Side-chain replacements in a nanobody against an Oligoflexus NTF2 family protein

The target was a nuclear transport factor 2 (NTF2) family protein from Oligoflexus, or possibly one domain of it. The site combined a loop, a helical stretch and parts of several strands.

Target sequence: MSKTPKEIWEIQHNLVLNFDVDQHAELFAEDGVWEFPRAPQGSKVKLEGRDAIREWVIENAKSSQEAGHRVLGYEEIVIHETSDPSVIVVEFDLHGEVTHTGERFRRSYVQVLRVRDGKIVSLRDYFN

Starting nanobody (VHH): EVQLVESGGGLVQAGGSLRLSCVASGIDSNLFYMAWYRQPPGNERDWVATIIGSRTDYADSVKGRFTVSRDNAKNTLYLQMNSLEPEDTATYYCWDMWDGIWGQGTLVTVSS

A model of the two together, with the target as the first chain:
């Protein structure tokens, strides 16, 4: 039985917390797309295909470690089901920490997630 | 919050070079996905270059002349601009994906 979009979202974010970059990339379909629609025109914000997504996940994790950023968890989670059962919209807050100072930070997200056959085929990622 | 401050602009003759810097500050700053844009006088902002992790990409008009790089230890993004042309005259801005913010810009004037 294929996992639902809600289950996939939960798995993805647990993988982020556990730094499981390989399993995180494997959640995406081979032709899956991760994009950031609020980026200015031309910024090359669309990650097309599992291989591009894997590279991004690996390098983003490394960059976060170099900056001293650690994800502590997700709160204020609101999951909206849509008329298309393959699509959900999730609002949530990421809570993080700068590891050398202990200072905390928070970033709010809205994600539009489409899942097919238990894999992410589209993730539209809105944050600030 | 994160702030971006560009520097290194100025007046340069055609054929010359400049290196722009963009220093990021703030407790959640992260230079993973950064871009340079420029706004010629009286025009819209145009995309110049993007750096995503180790990958870089450039607008056709600057490819081969401009190089973007990053020094994570200094929280600084660079744009090396070589073989400058009068058409490169613009205010240059860096942009940070994580915060969705722009710097204040640094003016580059290329005289013929």
């Amino acid at each position: 039985m294929s996992k639902t979009p809600k289950e996939i979202w939960e798995i993805q974010h647990n993988l982020v917390l556990n730094f499981d970059v390989d399993q995180h990339a494997e959640l995406f379909a081979e032709d899956g797309v991760w994009e950031f629609p609020r980026a200015p025109q031309g910024s090359k914000v669309k990650l097309e295909g599992r291989d591009a997504i894997r590279e991004w996940v690996i390098e983003n994790a490394k960059s976060s470690q170099e900056a001293g950023h650690r994800v502590l968890g997700y709160e204020e989670i609101v999951i909206h089901e849509t008329s298309d059962p393959s699509v959900i919209v999730v609002e949530f807050d990421l809570h993080g920490e700068v590891t050398h100072t202990g200072e905390r930070f928070r970033r709010s997200y809205v994600q539009v997630l489409r899942v097919r056959d238990g894999k992410i085929v589209s993730l539209r990622d809105y944050f600030n | 919050e994160v702030q971006l401050v560009e520097s290194g602009g100025g007046l340069v003759q055609a054929g010359g070079s400049l290196r722009l810097s963009c220093v990021a500050s703030g407790i959640d700053s992260n230079l993973f996905y950064m871009a340079w844009y420029r706004q010629p006088p009286g025009n819209e902002r145009d995309w110049v270059a993007t750096i995503i992790g180790s990958r870089t990409d450039y607008a056709d008009s600057v490819k081969g002349r401009f190089t973007v790089s990053r020094d994570n230890a200094k929280n600084t993004l660079y744009l090396q601009m070589n073989s400058l042309e009068p058409e490169d005259t613009a205010t240059y801005y860096c942009w940070d994906m994580w915060d969705g913010i722009w710097g204040q810009g640094t003016l580059v004037t290329v005289s013929s």

Every statement about binding is a prediction from a modelled interface; neither structures nor outcomes were measured. Numbering is sequential along each chain, not by an antibody scheme. Each mutant was built from and compared with the best design so far, called the parent.

1. D28T+M97F was a better predicted binder and became the parent. In CDR3, F97 kept methionine's contacts with target F36 and F127 and added W56, plausibly because a ring suited this aromatic cluster. In CDR1, T28 stayed against target F105 but gave up the salt bridge to R107. Binder I52 also met target W56, and binder R55 paired with target E55.

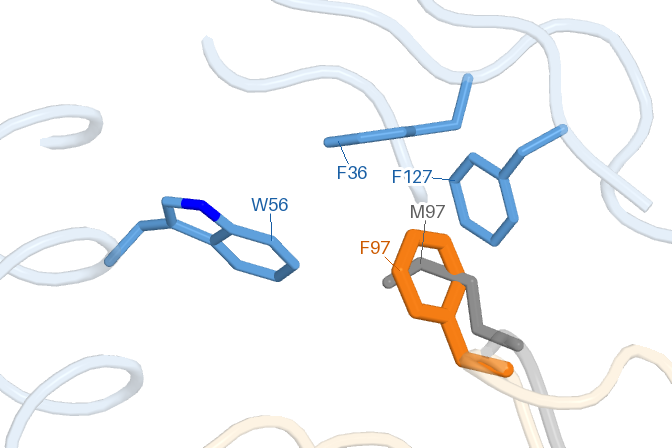
M97F beside target F36, W56 and F127, with the old side chain gray, the new one orange and target residues blue. These views use one predicted model apiece and draw its polar contacts as dashes; a bond that most other predictions lack is treated as absent in the text.

2. Y33F+G53H outperformed the parent in silico and was carried forward. Without its hydroxyl, CDR1 residue 33 lost a hydrogen bond to the target S43 backbone but still lay against V45 and W56. In CDR2, histidine rested on target E59 and S63, where glycine had only grazed E59. This added surface may have outweighed the losses, which included binder R55's salt bridge.

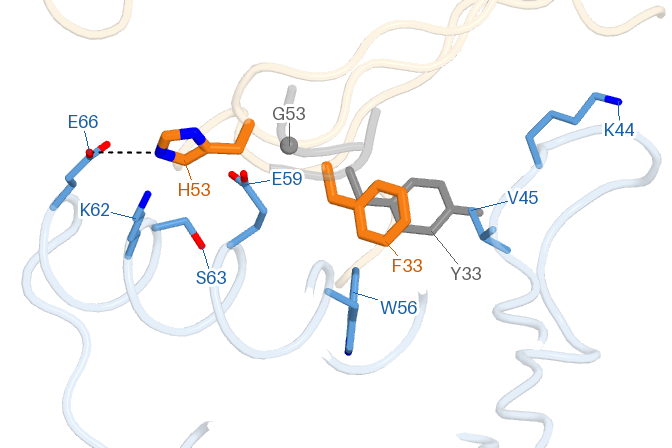
Y33F+G53H with target V45, W56, E59 and S63.

3. S29G+T50S was predicted to bind more weakly and was not kept. CDR1 residue 29 remained at the edge of target H69. In CDR2, serine failed to keep threonine's hydrogen bond to the target S43 backbone, perhaps because the missing methyl group had helped orient the hydroxyl.

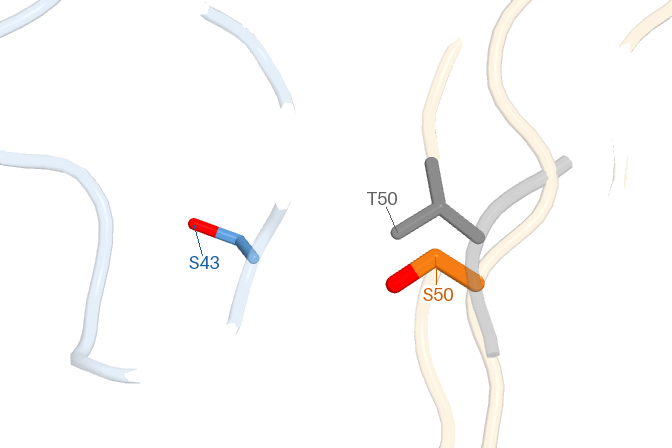
T50S next to target S43.

4. I27E+W95E gave a far poorer predicted binder, and the parent stood. CDR1 residue 27 moved from target E103 to T101 and H69. In CDR3, W95 had covered target A39 and P40, a nonpolar patch ill suited to a carboxylate, and E95 found no stable contact. The nanobody shifted, and its framework Y37 lost hydrogen bonds to the target P40 and Q41 backbone.

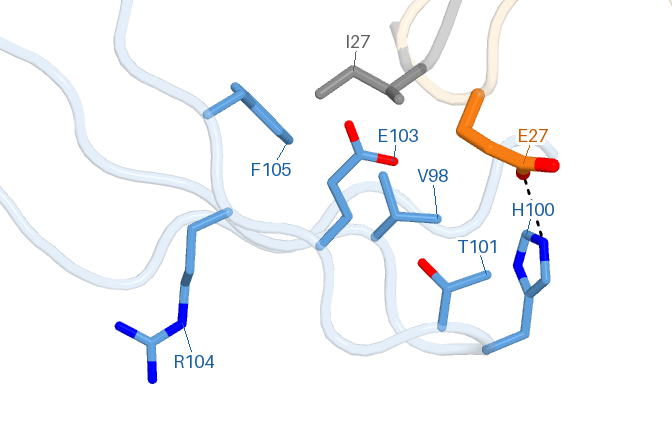
I27E near target T101, E103 and F105.

5. N30D+F32Y performed about the same in silico, so the parent was retained. Within CDR1, D30 settled against target H69, while Y32 kept the contact with target S63 and hydrogen-bonded to E66. Losses elsewhere, including the CDR3 contacts with target A39 and F36, may have offset these gains.

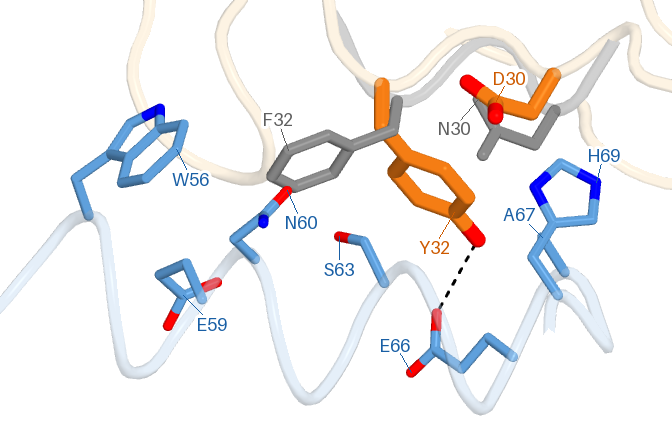
N30D+F32Y with target S63, E66 and H69.

6. T50Y+W98Y underperformed by a wide margin in silico and was dropped. In CDR3, W98 had spanned target W56, N60, R107 and F127, whereas the smaller tyrosine reached only R107 and F127. Bulky Y50 lost the hydrogen bond to the target S43 backbone. Either loss could have contributed.

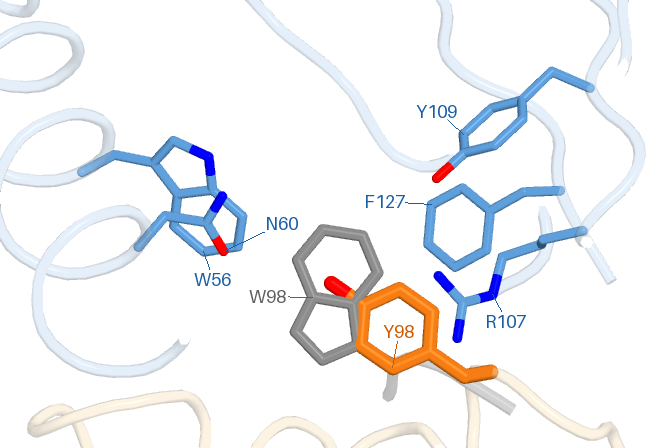
W98Y among target W56, N60, R107 and F127.

7. With F32R+W98L, predicted binding was much weaker, and the parent remained. Arginine only brushed target S63, on which the phenyl ring had rested. Leucine retained just glancing contact with target R107 and F127, suggesting that a short branched chain could not cover the surface occupied by the broad indole.

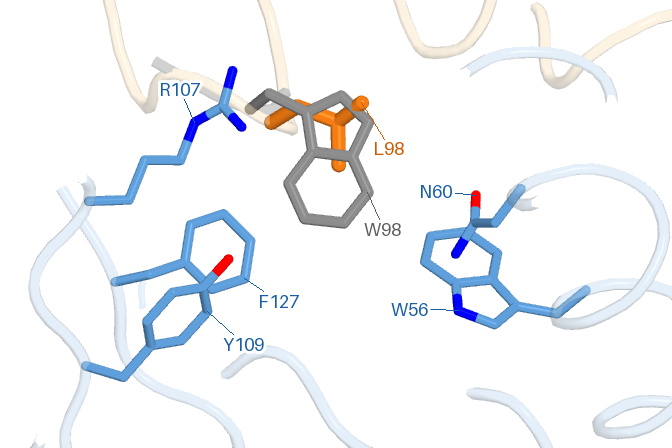
W98L among target W56, N60, R107 and F127.

8. T50I+D57E+F97H was a much poorer predicted binder and was set aside. Isoleucine had no hydroxyl to offer the target S43 backbone, and E57 in CDR2 made no lasting contact. H97 kept target F36 and F127 but lost V45, and its polar ring probably suited these hydrophobic neighbors less well. A salt bridge gained between binder D99 and target R107 did not compensate.

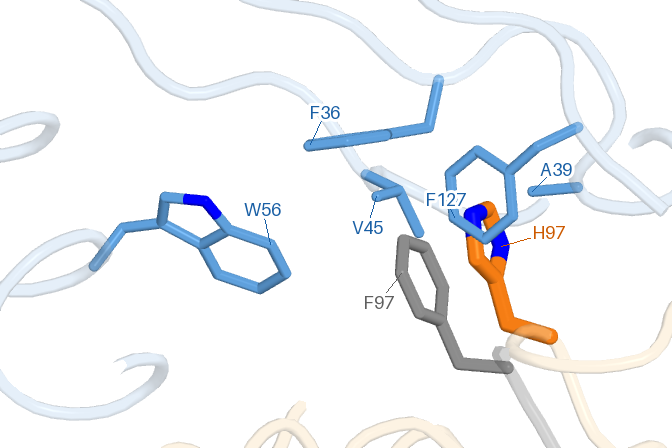
F97H with target F36, V45, W56 and F127.

9. F32L+F33D+F97S fell far below the parent in silico and was discarded. The mutant could not be placed reliably on the target, so its contacts were unknown. The replaced rings had lain against target S63, V45, W56, F36 and F127, and removing so much nonpolar surface plausibly undermined the interface.

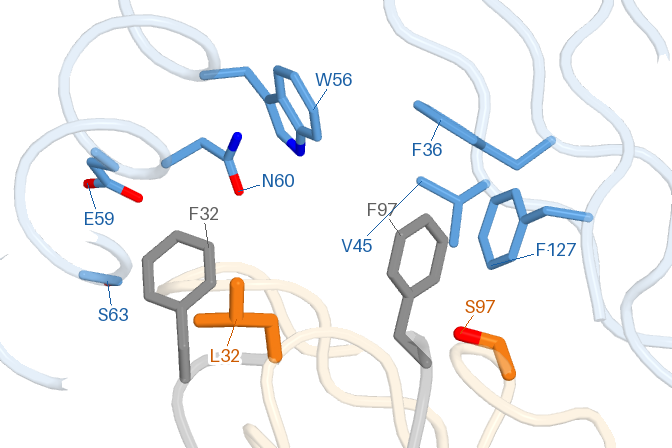
F32L+F97S with target F36, V45, S63 and F127.

10. F33M+F97Y was predicted to bind far more weakly and was not adopted. M33 held target W56 but lost V45. Y97 lay against target A39 and V45, leaving F36 and F127, possibly because the aromatic cluster could not accommodate its hydroxyl. Binder Y37 and T50 also lost their hydrogen bonds to the target S43 backbone.

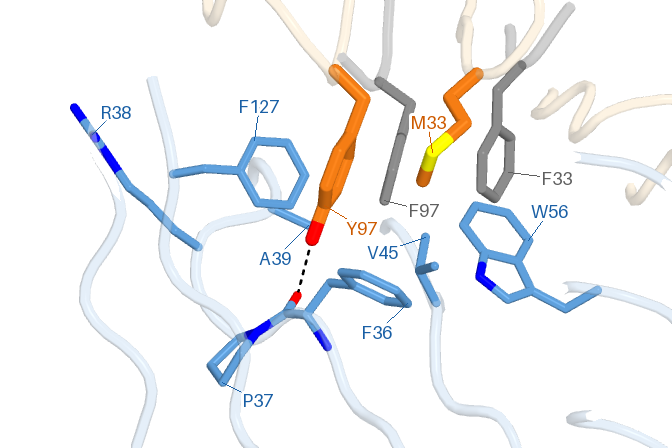
F33M+F97Y with target F36, A39, V45, W56 and F127.

11. F32W+H53I+F97L greatly underperformed in silico, leaving the parent in place. Residue 32 moved from target S63 to E59, and I53 also left S63, lying along E55, W56 and E59. L97 touched the same target residues as phenylalanine. Uncovering S63 or losing the flat ring at 97 may have mattered, but the contacts did not clearly explain so large a drop.

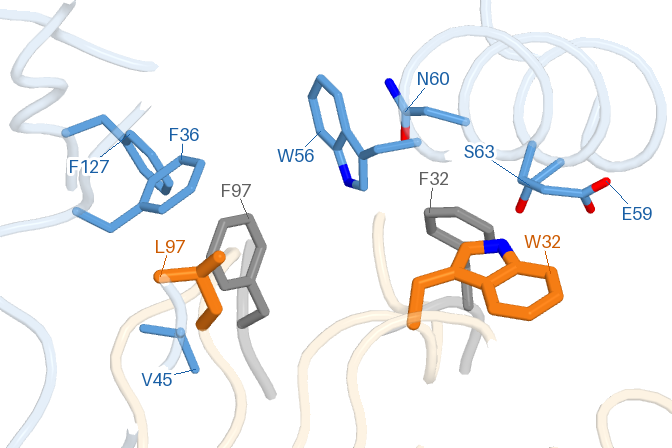
F32W+F97L with target F36, V45, E59, S63 and F127.

12. N30D+F97M made a far poorer predicted binder and was not retained. D30 hydrogen-bonded to target H69, and M97 still reached target F36, V45 and F127, although binder F33 lost V45. Because N30D had been tolerated alongside F32Y in mutant 5, the return to methionine was the likelier cause. A flexible chain may fit less snugly than a rigid ring among the same neighbors.

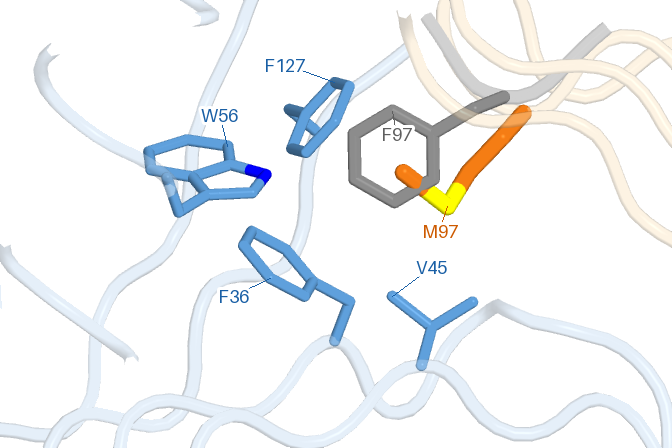
F97M beside target F36, V45, W56 and F127.

13. For D57E+F97W, predicted binding was far weaker, and the parent was kept. E57 rested against target K44. The larger W97 retained target F36 and F127 but left V45 and spread onto A39 and P40. It may have crowded the loop, since binder Y37 lost hydrogen bonds to the target P40 and S43 backbone, and binder W47 lost target K44.

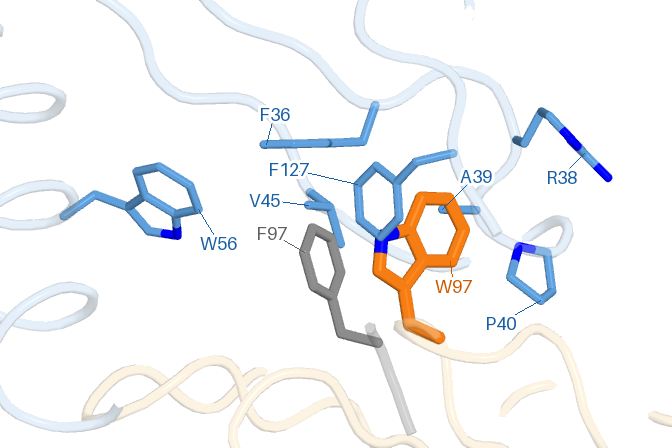
F97W with target F36, A39, P40, V45 and F127.

14. H53L+S54W underperformed heavily in silico and was dropped. In CDR2, L53 met target W56, E59 and N60, while W54 covered E59 and S63. Despite the broader contact, hydrophobic bulk probably suited this largely polar helix face poorly. Binder F97 also lost its contact with target V45.

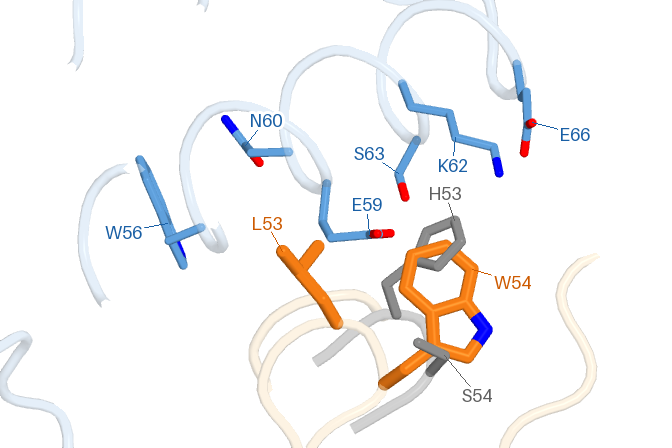
H53L+S54W against target W56, E59, N60 and S63.

15. S29Q+W95V was a much poorer predicted binder and did not replace the parent. Q29 only skimmed target H69 and R107, and V95 no longer reached A39 or P40. As in mutant 4, the nanobody shifted and its Y37 lost hydrogen bonds to target P40 and Q41. Since valine is nonpolar, the shared pattern suggested that tryptophan's size mattered here.

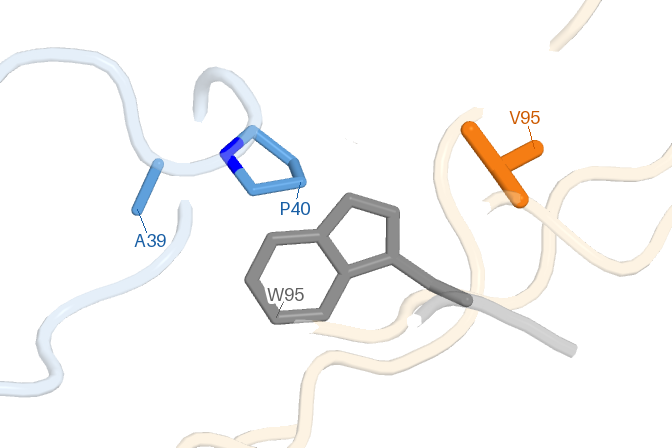
W95V beside target A39 and P40.

16. F33N+T50Q+D57E was predicted to bind more tightly and became the parent. The longer Q50 exchanged threonine's hydrogen bond to the target S43 backbone for one to the K44 backbone, and also lay against K44. N33 lost target V45 and only grazed W56, while E57 remained marginal to K44. The contacts pointed to Q50 as the source of the gain, although no mutant isolated it.

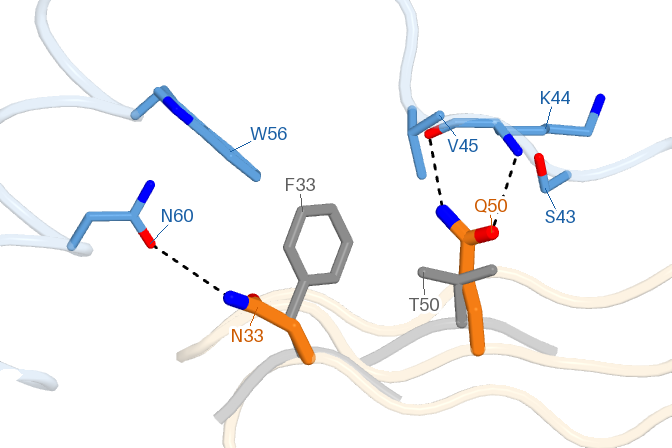
F33N+T50Q with target S43, K44, V45 and W56.

Mutant 16 was the best design overall and a far better predicted binder than the starting nanobody, from which it differed by D28T+Y33N+T50Q+G53H+D57E+M97F.

Final sequence: EVQLVESGGGLVQAGGSLRLSCVASGITSNLFNMAWYRQPPGNERDWVAQIIHSRTEYADSVKGRFTVSRDNAKNTLYLQMNSLEPEDTATYYCWDFWDGIWGQGTLVTVSS

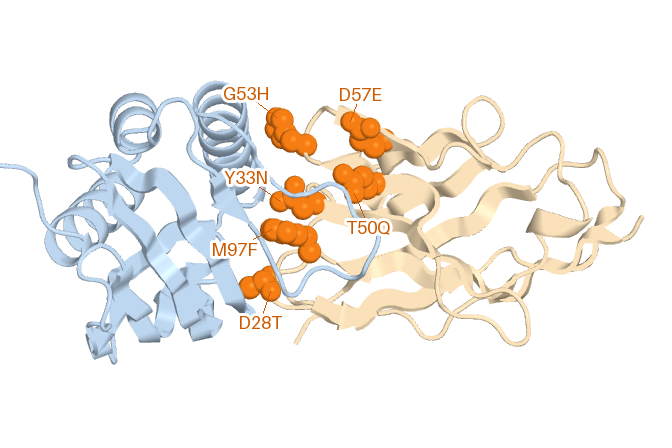
The final complex, with the target pale blue, the binder pale orange and side chains that differ from the start as orange spheres.

The predictions favored an aromatic CDR3 core: W95 on target A39 and P40, F97 among target F36, V45, W56 and F127, and W98 across target W56, R107 and F127. Every mutant that replaced one of these fared far worse, although each carried other replacements too. Position 97 appeared to need phenylalanine specifically, since larger, polar and aliphatic alternatives all accompanied steep predicted losses.

Around that core, the predictions favored hydrogen bonds to the target loop's backbone, from binder Y37 to P40 and Q41 and from binder Q50 to K44, with framework W47 and W102 lying against the same loop. They also favored polar H53 and S54 facing target E59 and S63, with a ring at binder position 32 nearby. Position 33 did not need to be aromatic, and the final interface had no salt bridges. The models argued against shrinking the CDR3 tryptophans, placing hydrophobic bulk at binder positions 53 and 54, or giving position 50 a side chain that failed to hydrogen-bond to the loop.